A three-helix minibinder on a C-GCAxxG-C-C family protein: sixteen rounds of sequence changes

The most distinctive feature of this site is a tyrosine in an exposed loop of the target, followed directly by a leucine and a proline. Around it lie the target's N-terminal strand of residues, part of a helix with a leucine and a serine, and a histidine-bearing helix near the C-terminus. The target is a C-GCAxxG-C-C family protein from Marinilabiliales, and the chain used may be one domain of it.

Target sequence: MTHILDYTILSEKAIEKFWTDYNCAQSVLFAYSDYLPIDTNTSLSVSCGFGGGMGRLQETCGAVSAAYMVFGLLSESATNDNREHIEDTYSMIQKFHNLFIQNQGTSNCKELLNCDLNTEEGQNYFKSNNLKKTICESCIKASIKLIHQVITERDNAPH

The binder is a 68-residue minibinder whose first two helices make nearly all the contacts.

Starting binder sequence: MTVEEYIKEFEKIQKKAKDLGPQAFKLRRDLFRLIVKILNNGEKFTEEELEKYLEDFKKQLAELKAKQ

In the starting model, Phe32 of the binder's helix 2 sat at the center, against the target's Leu5, Tyr32, Tyr35, Leu36, Leu74 and Ile151. Helix 1 ran along the target's N-terminus, where the binder's Ile7, Lys8 and Glu11 met His3, and its Lys18 formed a salt bridge with the target's Asp34. Each round applied one or more changes to the best design so far, called the parent. Structures and binding effects alike were computed, not measured, and any of them could be wrong.

Round 1 made one change, Glu4 to Asp, near the start of helix 1. Predicted affinity was higher, and the variant became the parent. Glu4 had made only faint contact with the target's Met1 and His3, whereas Asp4 rested firmly against Met1. Both side chains are acidic, so the gain probably reflects the better fit of the shorter one rather than any change in charge.

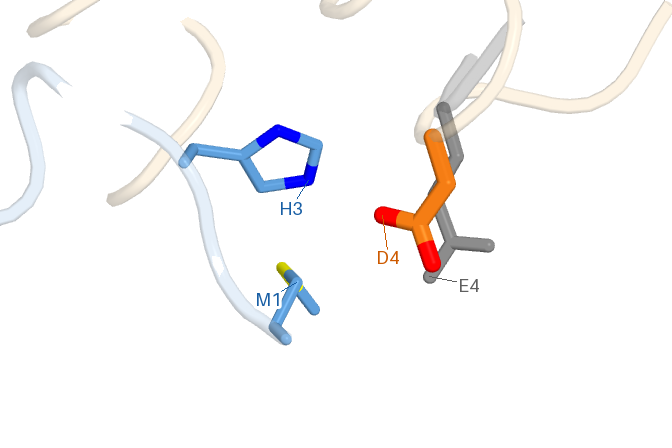
Close-up of Glu4 to Asp, with the old side chain gray, the new one orange, and the target's Met1 and His3 blue. Dashes in these pictures mark polar contacts in a single prediction; the description keeps to bonds found in a majority of the models.

Round 2 combined two changes in helix 2, Asp30 to Asn and Arg33 to Thr. The modelled interaction got stronger, and both were carried forward. Asp30 had touched the target's His159 but lay near Glu76, which is also negative. Arg33 had packed on Leu74 and paired with Glu76, yet it also sat close to the positive Arg154. Asn30 made no steady contact and Thr33 only light ones, to Leu74, Ile151 and Asn156, while the binder's Tyr53 lost its contact with His159. Relief from like charges may explain the gain, although the two changes were not separated.

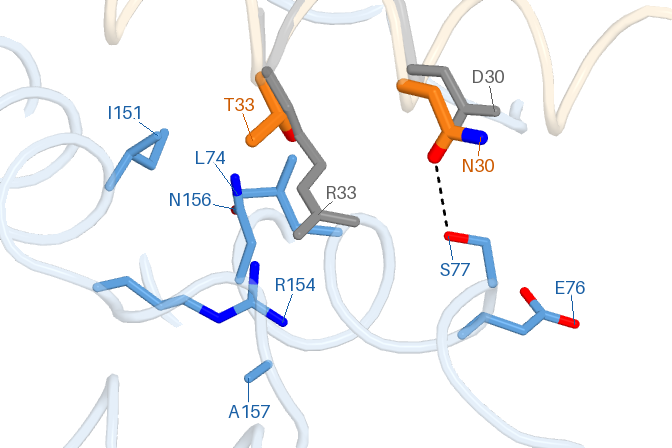
Close-up of Asp30 to Asn and Arg33 to Thr, with the target's Leu74, Glu76, Ser77, Ile151, Arg154, Asn156 and Ala157.

Round 3 paired Arg29 to Ile, in helix 2, with Leu64 to Ile, in helix 3. This design was predicted to bind better than its parent and replaced it. Arg29 had packed on the target's Pro37, Leu74 and Glu76 and formed a salt bridge with Glu76. Ile29 gave up that bridge but kept Pro37 and Leu74 and added Ser77. Residue 64 touched nothing on the target before or after. Some neighboring contacts disappeared, among them Gln14 on Tyr35 and Phe25 on Ile38. A nonpolar side chain probably suits the Pro37 and Leu74 surface, though a contribution from position 64 cannot be excluded.

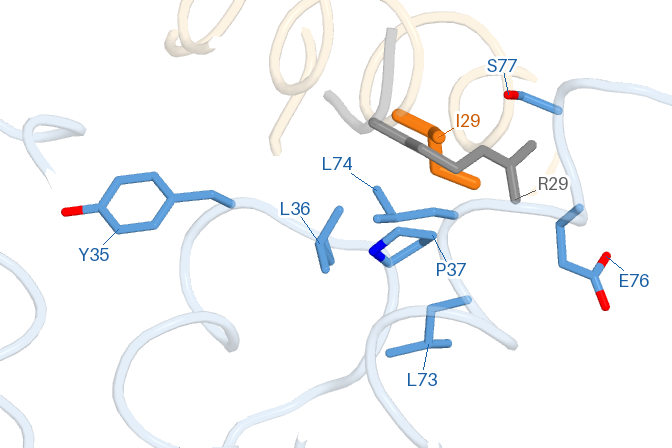
Close-up of Arg29 to Ile, with the target's Tyr35, Leu36, Pro37, Leu73, Leu74, Glu76 and Ser77.

Round 4 tested Lys26 to Arg in helix 2. Predicted affinity was essentially unchanged, and the parent was kept. Lys26 had packed on the target's Ser77; Arg26 did the same and added a hydrogen bond to that residue's backbone. Since both side chains are long and positively charged, a small effect is unsurprising.

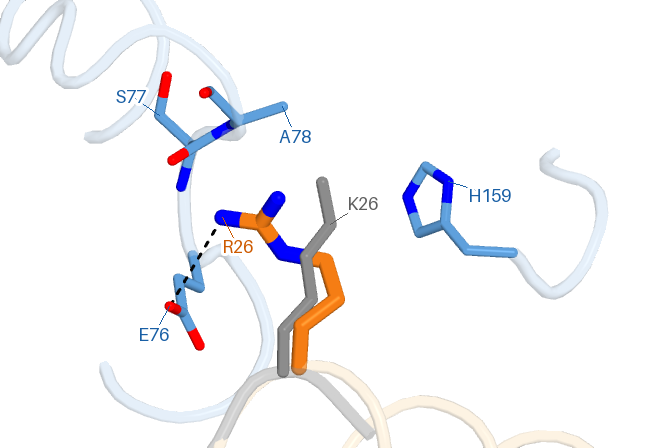
Close-up of Lys26 to Arg, with the target's Glu76, Ser77, Ala78 and His159.

Round 5 put a larger side chain near the end of helix 2, Leu39 to Phe. The modelled interaction got weaker, so the parent stayed. Leu39 had packed on the target's His3 and Leu5. Phe39 held on to His3 but exchanged Leu5 for Asp6, and elsewhere Arg28 lost its hydrogen bond to the backbone of Asp34. The likely cost was trading a nonpolar partner for a charged one.

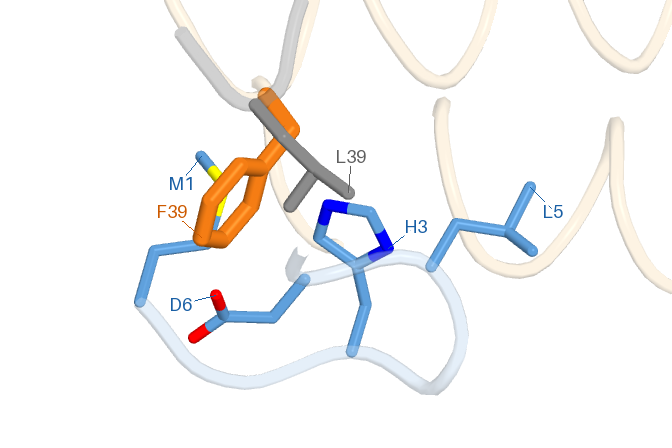
Close-up of Leu39 to Phe, with the target's Met1, His3, Leu5 and Asp6.

Round 6 changed two more helix 2 positions, Ile35 to Met and Lys37 to Tyr. Predicted affinity was far lower, and neither change was kept. Met35 still packed on the target's Leu5, just as Ile35 had. Lys37 had made a hydrogen bond to the backbone of Arg154; Tyr37 instead packed on Asn156, Ala157 and Pro158. Lys26 gained a hydrogen bond to Asn80, while the central Phe32 lost Ile151. These shifts do not account for so large a drop, nor do they show which change was responsible.

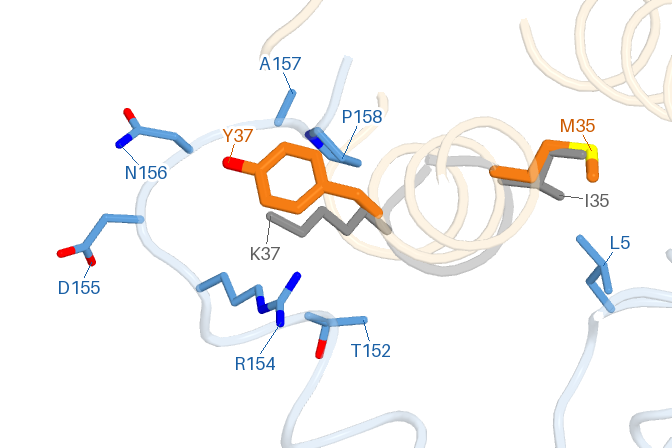
Close-up of Ile35 to Met and Lys37 to Tyr, with the target's Leu5, Thr152, Arg154, Asp155, Asn156, Ala157 and Pro158.

Round 7 replaced an aromatic side chain at the start of helix 2, Phe25 to Asn. The variant was predicted to bind more tightly and became the parent. Both residues packed on the target's Pro37, the only partner Phe25 had left in that parent. Around the change, Gln14 gained a hydrogen bond to the backbone of Tyr35, and Lys26 gained one to Asn80. With a single nonpolar neighbor at stake, a smaller polar side chain probably gave up little here.

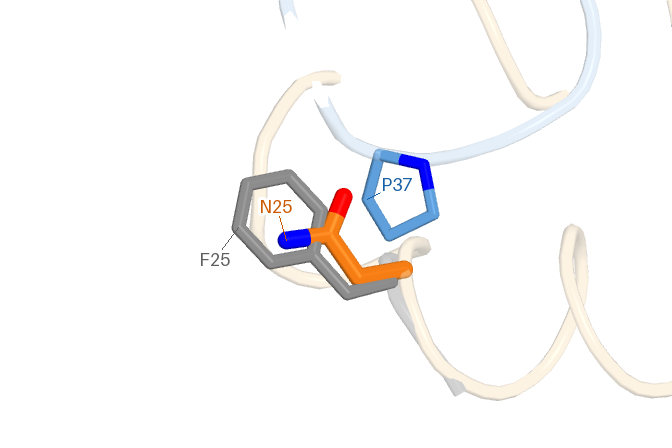
Close-up of Phe25 to Asn, with the target's Pro37.

Round 8 brought together three helix 2 changes, Lys26 to Ala, Ile29 to Tyr and Asn40 to Ser. The modelled interaction became much weaker, and the parent was retained. Before the changes, Lys26 packed on the target's Ser77 and bonded to Asn80, Ile29 lay on Pro37, Leu74 and Ser77, and Asn40 both packed on and hydrogen-bonded to Thr152. For the variant, the prediction settled on no reliable placement of the binder, so there are no new contacts to compare. The loss belongs to the trio as a whole.

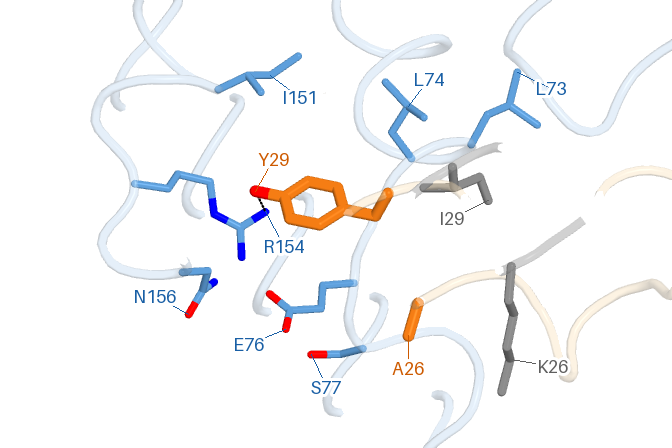
Close-up of Lys26 to Ala and Ile29 to Tyr, with the target's Leu73, Leu74, Glu76, Ser77, Ile151, Arg154 and Asn156.

Round 9 returned to position 30 with Asn30 to Ile. It left predicted affinity about where it was, and the parent did not change. Asn30 had hydrogen-bonded to the target's Ser77 and packed on Pro158; Ile30 had no steady contact at all. Losing both at so little cost suggests that this position contributes only modestly.

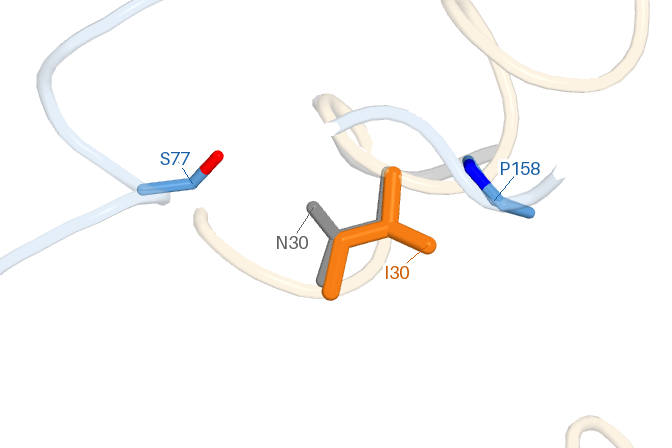
Close-up of Asn30 to Ile, with the target's Ser77 and Pro158.

Round 10 altered two helix 1 residues, Glu11 to Asp and Gln14 to Met. No clear difference in predicted affinity followed, and the parent remained in place. Glu11 had packed on the target's Ile4, while Asp11 moved to His3, with packing and a hydrogen bond. Gln14 had packed on Tyr35 and bonded to its backbone; Met14 made only light contact with Leu5 and Tyr35. Lys18 and Asn40 gained hydrogen bonds to the backbones of Asp34 and His148, but Asp4 lost its contacts with His3 and Lys8 lost Met1. Gains and losses may simply have offset each other.

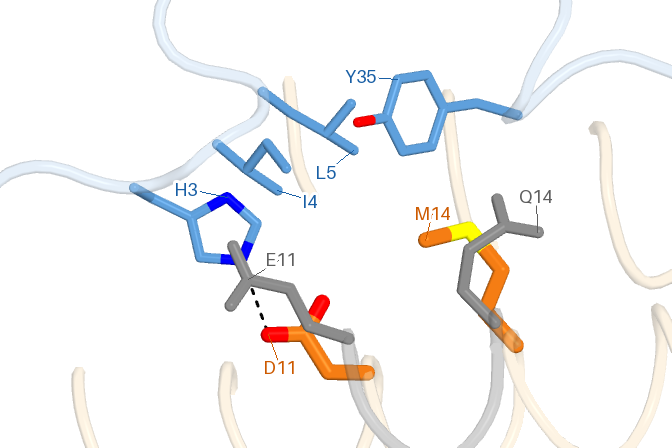
Close-up of Glu11 to Asp and Gln14 to Met, with the target's His3, Ile4, Leu5 and Tyr35.

Round 11 removed a charge from helix 1, Lys18 to Leu. Predicted affinity fell sharply, and the parent was kept. Lys18 had formed a salt bridge with the target's Asp34, which Leu18 only grazed. Asp4 and Glu11 also lost their packing on His3 and Ile4, and Gln14 its hydrogen bond to the backbone of Tyr35. The probable cause is the missing positive charge, since leucine offers nothing to pair with an aspartate.

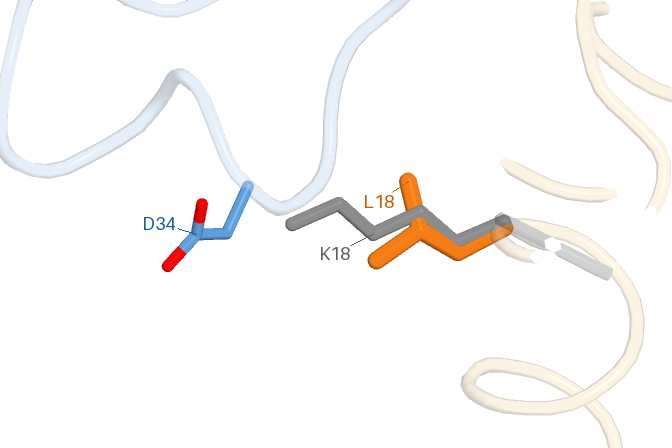
Close-up of Lys18 to Leu, with the target's Asp34.

Round 12 went to the middle of the interface with Phe32 to Gln. The result was a much weaker modelled interaction, and the change was not carried forward. Phe32 had packed on the target's Leu5, Tyr32, Tyr35, Leu36, Leu74 and Ile151. With Gln32, the model gave no trustworthy position for the binder. A polar side chain is probably a poor replacement for an aromatic ring in such largely nonpolar surroundings.

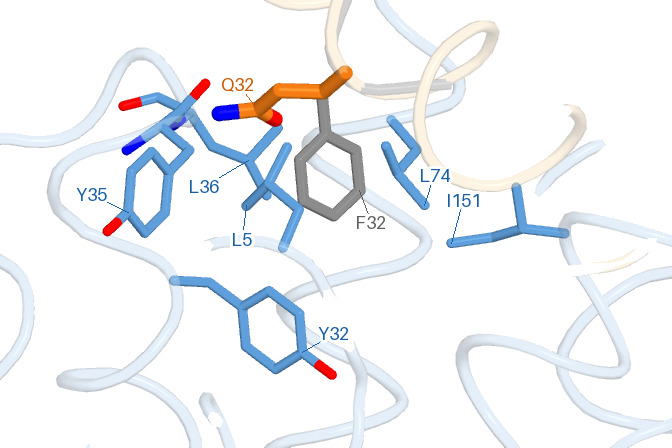
Close-up of Phe32 to Gln, the variant laid onto the earlier design's pose, with the target's Leu5, Tyr32, Tyr35, Leu36, Leu74 and Ile151.

Round 13 joined Ile7 to Lys and Lys8 to Glu, in helix 1, with Ile29 to Val, in helix 2. Predicted affinity was lower, leaving the parent as it was. Ile7 had packed on the target's His3, which Lys7 barely reached. Lys8 had covered Met1 and His3, while Glu8 made no steady contact. Asp4 lost its contacts with the same two residues. Val29 kept all three of Ile29's partners, Pro37, Leu74 and Ser77. The weakened N-terminal contacts are therefore the likelier source of the loss, although no variant separated the three changes.

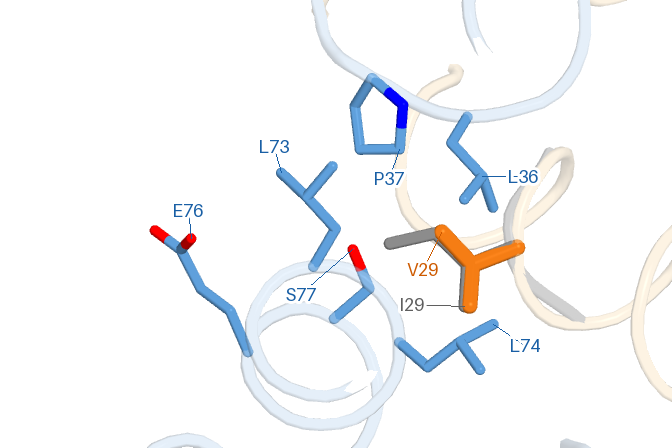
Close-up of Ile29 to Val, with the target's Leu36, Pro37, Leu73, Leu74, Glu76 and Ser77.

Round 14 introduced three nonpolar side chains, Gln14 to Leu in helix 1 and Arg28 to Met and Asn40 to Met in helix 2. The modelled interaction got stronger, and the variant became the parent. Leu14 kept the packing on the target's Tyr35 without Gln14's hydrogen bond. Arg28 had bonded to the backbones of Asp34 and Leu36; Met28 packed on Tyr35, Leu36 and Pro37 instead. Asn40 had touched only Thr152, while Met40 also reached Tyr7 and His148. Lys18 exchanged its salt bridge with Asp34 for hydrogen bonds to the backbones of Ser33 and Leu36. The wider nonpolar contact probably helped, but the credit is shared by all three changes.

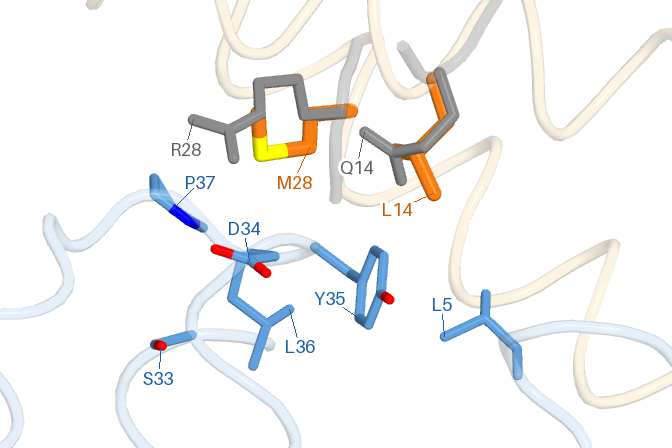
Close-up of Gln14 to Leu and Arg28 to Met, with the target's Leu5, Ser33, Asp34, Tyr35, Leu36 and Pro37.

Round 15 combined Glu11 to Asp, in helix 1, with Val36 to Asn, in helix 2. Predicted affinity was much lower, and the parent stood. Glu11 had packed on the target's Ile4 and bonded to its backbone, whereas Asp11 packed on His3. Val36 had rested on His148 and Ile151; Asn36 kept His148 and formed hydrogen bonds with it and Thr152, but lost Ile151. Lys8 also lost its contacts with Met1, Thr2 and His3. The new hydrogen bonds evidently did not compensate in the model, though the two changes cannot be told apart.

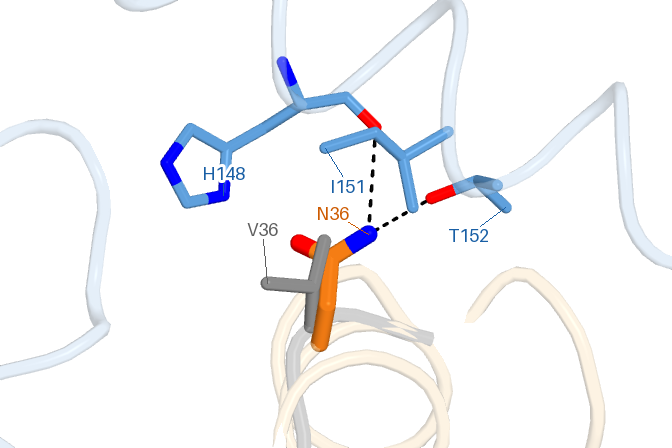
Close-up of Val36 to Asn, with the target's His148, Ile151 and Thr152.

Round 16 enlarged the new helix 1 side chain, Leu14 to Phe. The variant was predicted to bind less well than the parent, which was kept. Both Leu14 and Phe14 packed on the target's Tyr35, so the direct contact does not explain the result. Nearby, Lys8 and Glu11 lost hydrogen bonds to the backbones of Thr2 and Ile4, and Lys18 swapped one to Ser33 for one to Asp34. The bulkier ring may have disturbed these neighbors.

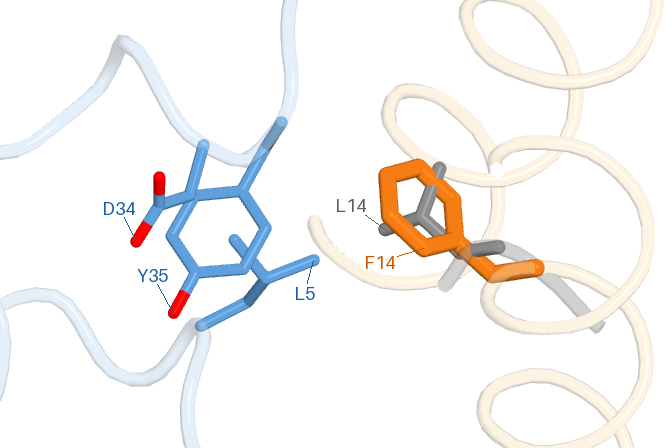
Close-up of Leu14 to Phe, with the target's Leu5, Asp34 and Tyr35.

The best design overall was the one from round 14, with predicted affinity far higher than that of the starting binder.

Final binder sequence: MTVDEYIKEFEKILKKAKDLGPQANKLMINLFTLIVKILMNGEKFTEEELEKYLEDFKKQLAEIKAKQ

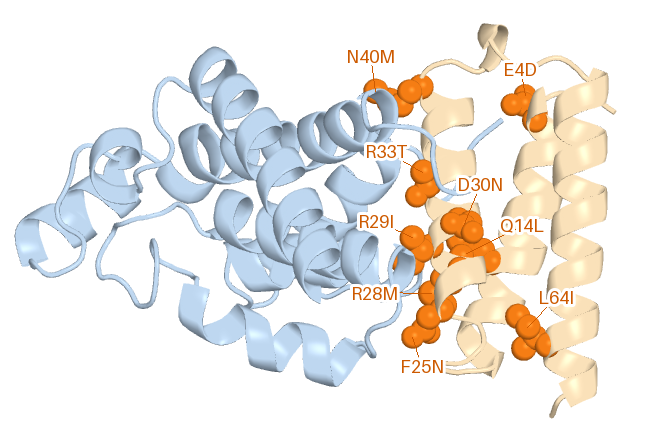
The whole final complex, with the target pale blue, the binder pale orange, and the side chains that differ from the start shown as orange spheres.

Taken together, the predictions favor a binder that sets a nonpolar helix face against this target and places charge selectively at the edges. Position 32 is the clearest anchor: they favor an aromatic phenylalanine among Leu5, Tyr35, Leu74 and Ile151, and disfavor polar glutamine. Lysine at 18 is the other clear requirement, because leucine there was costly beside Asp34. Leucine suits position 39 better than phenylalanine, and it also looks preferable to phenylalanine at 14, facing Tyr35.

Other preferences are less certain because changes came together. Isoleucine at 29 fits Pro37 and Leu74, while tyrosine appeared only in a trio that fared badly. Methionine at 28 and 40 belonged to a favorable set. Valine at 36 seems safer than asparagine, and Ile7 and Lys8 seem worth keeping against Met1 and His3, as do Ile35 and Lys37 near Leu5 and the C-terminal helix. At the rim, aspartate suits position 4 and asparagine suits 25, whereas 26 tolerates lysine or arginine, and 30 tolerates asparagine or isoleucine. The main things to avoid are polar groups in the central nonpolar patch, the loss of the positive charge near Asp34, and extra bulk at 14 or 39.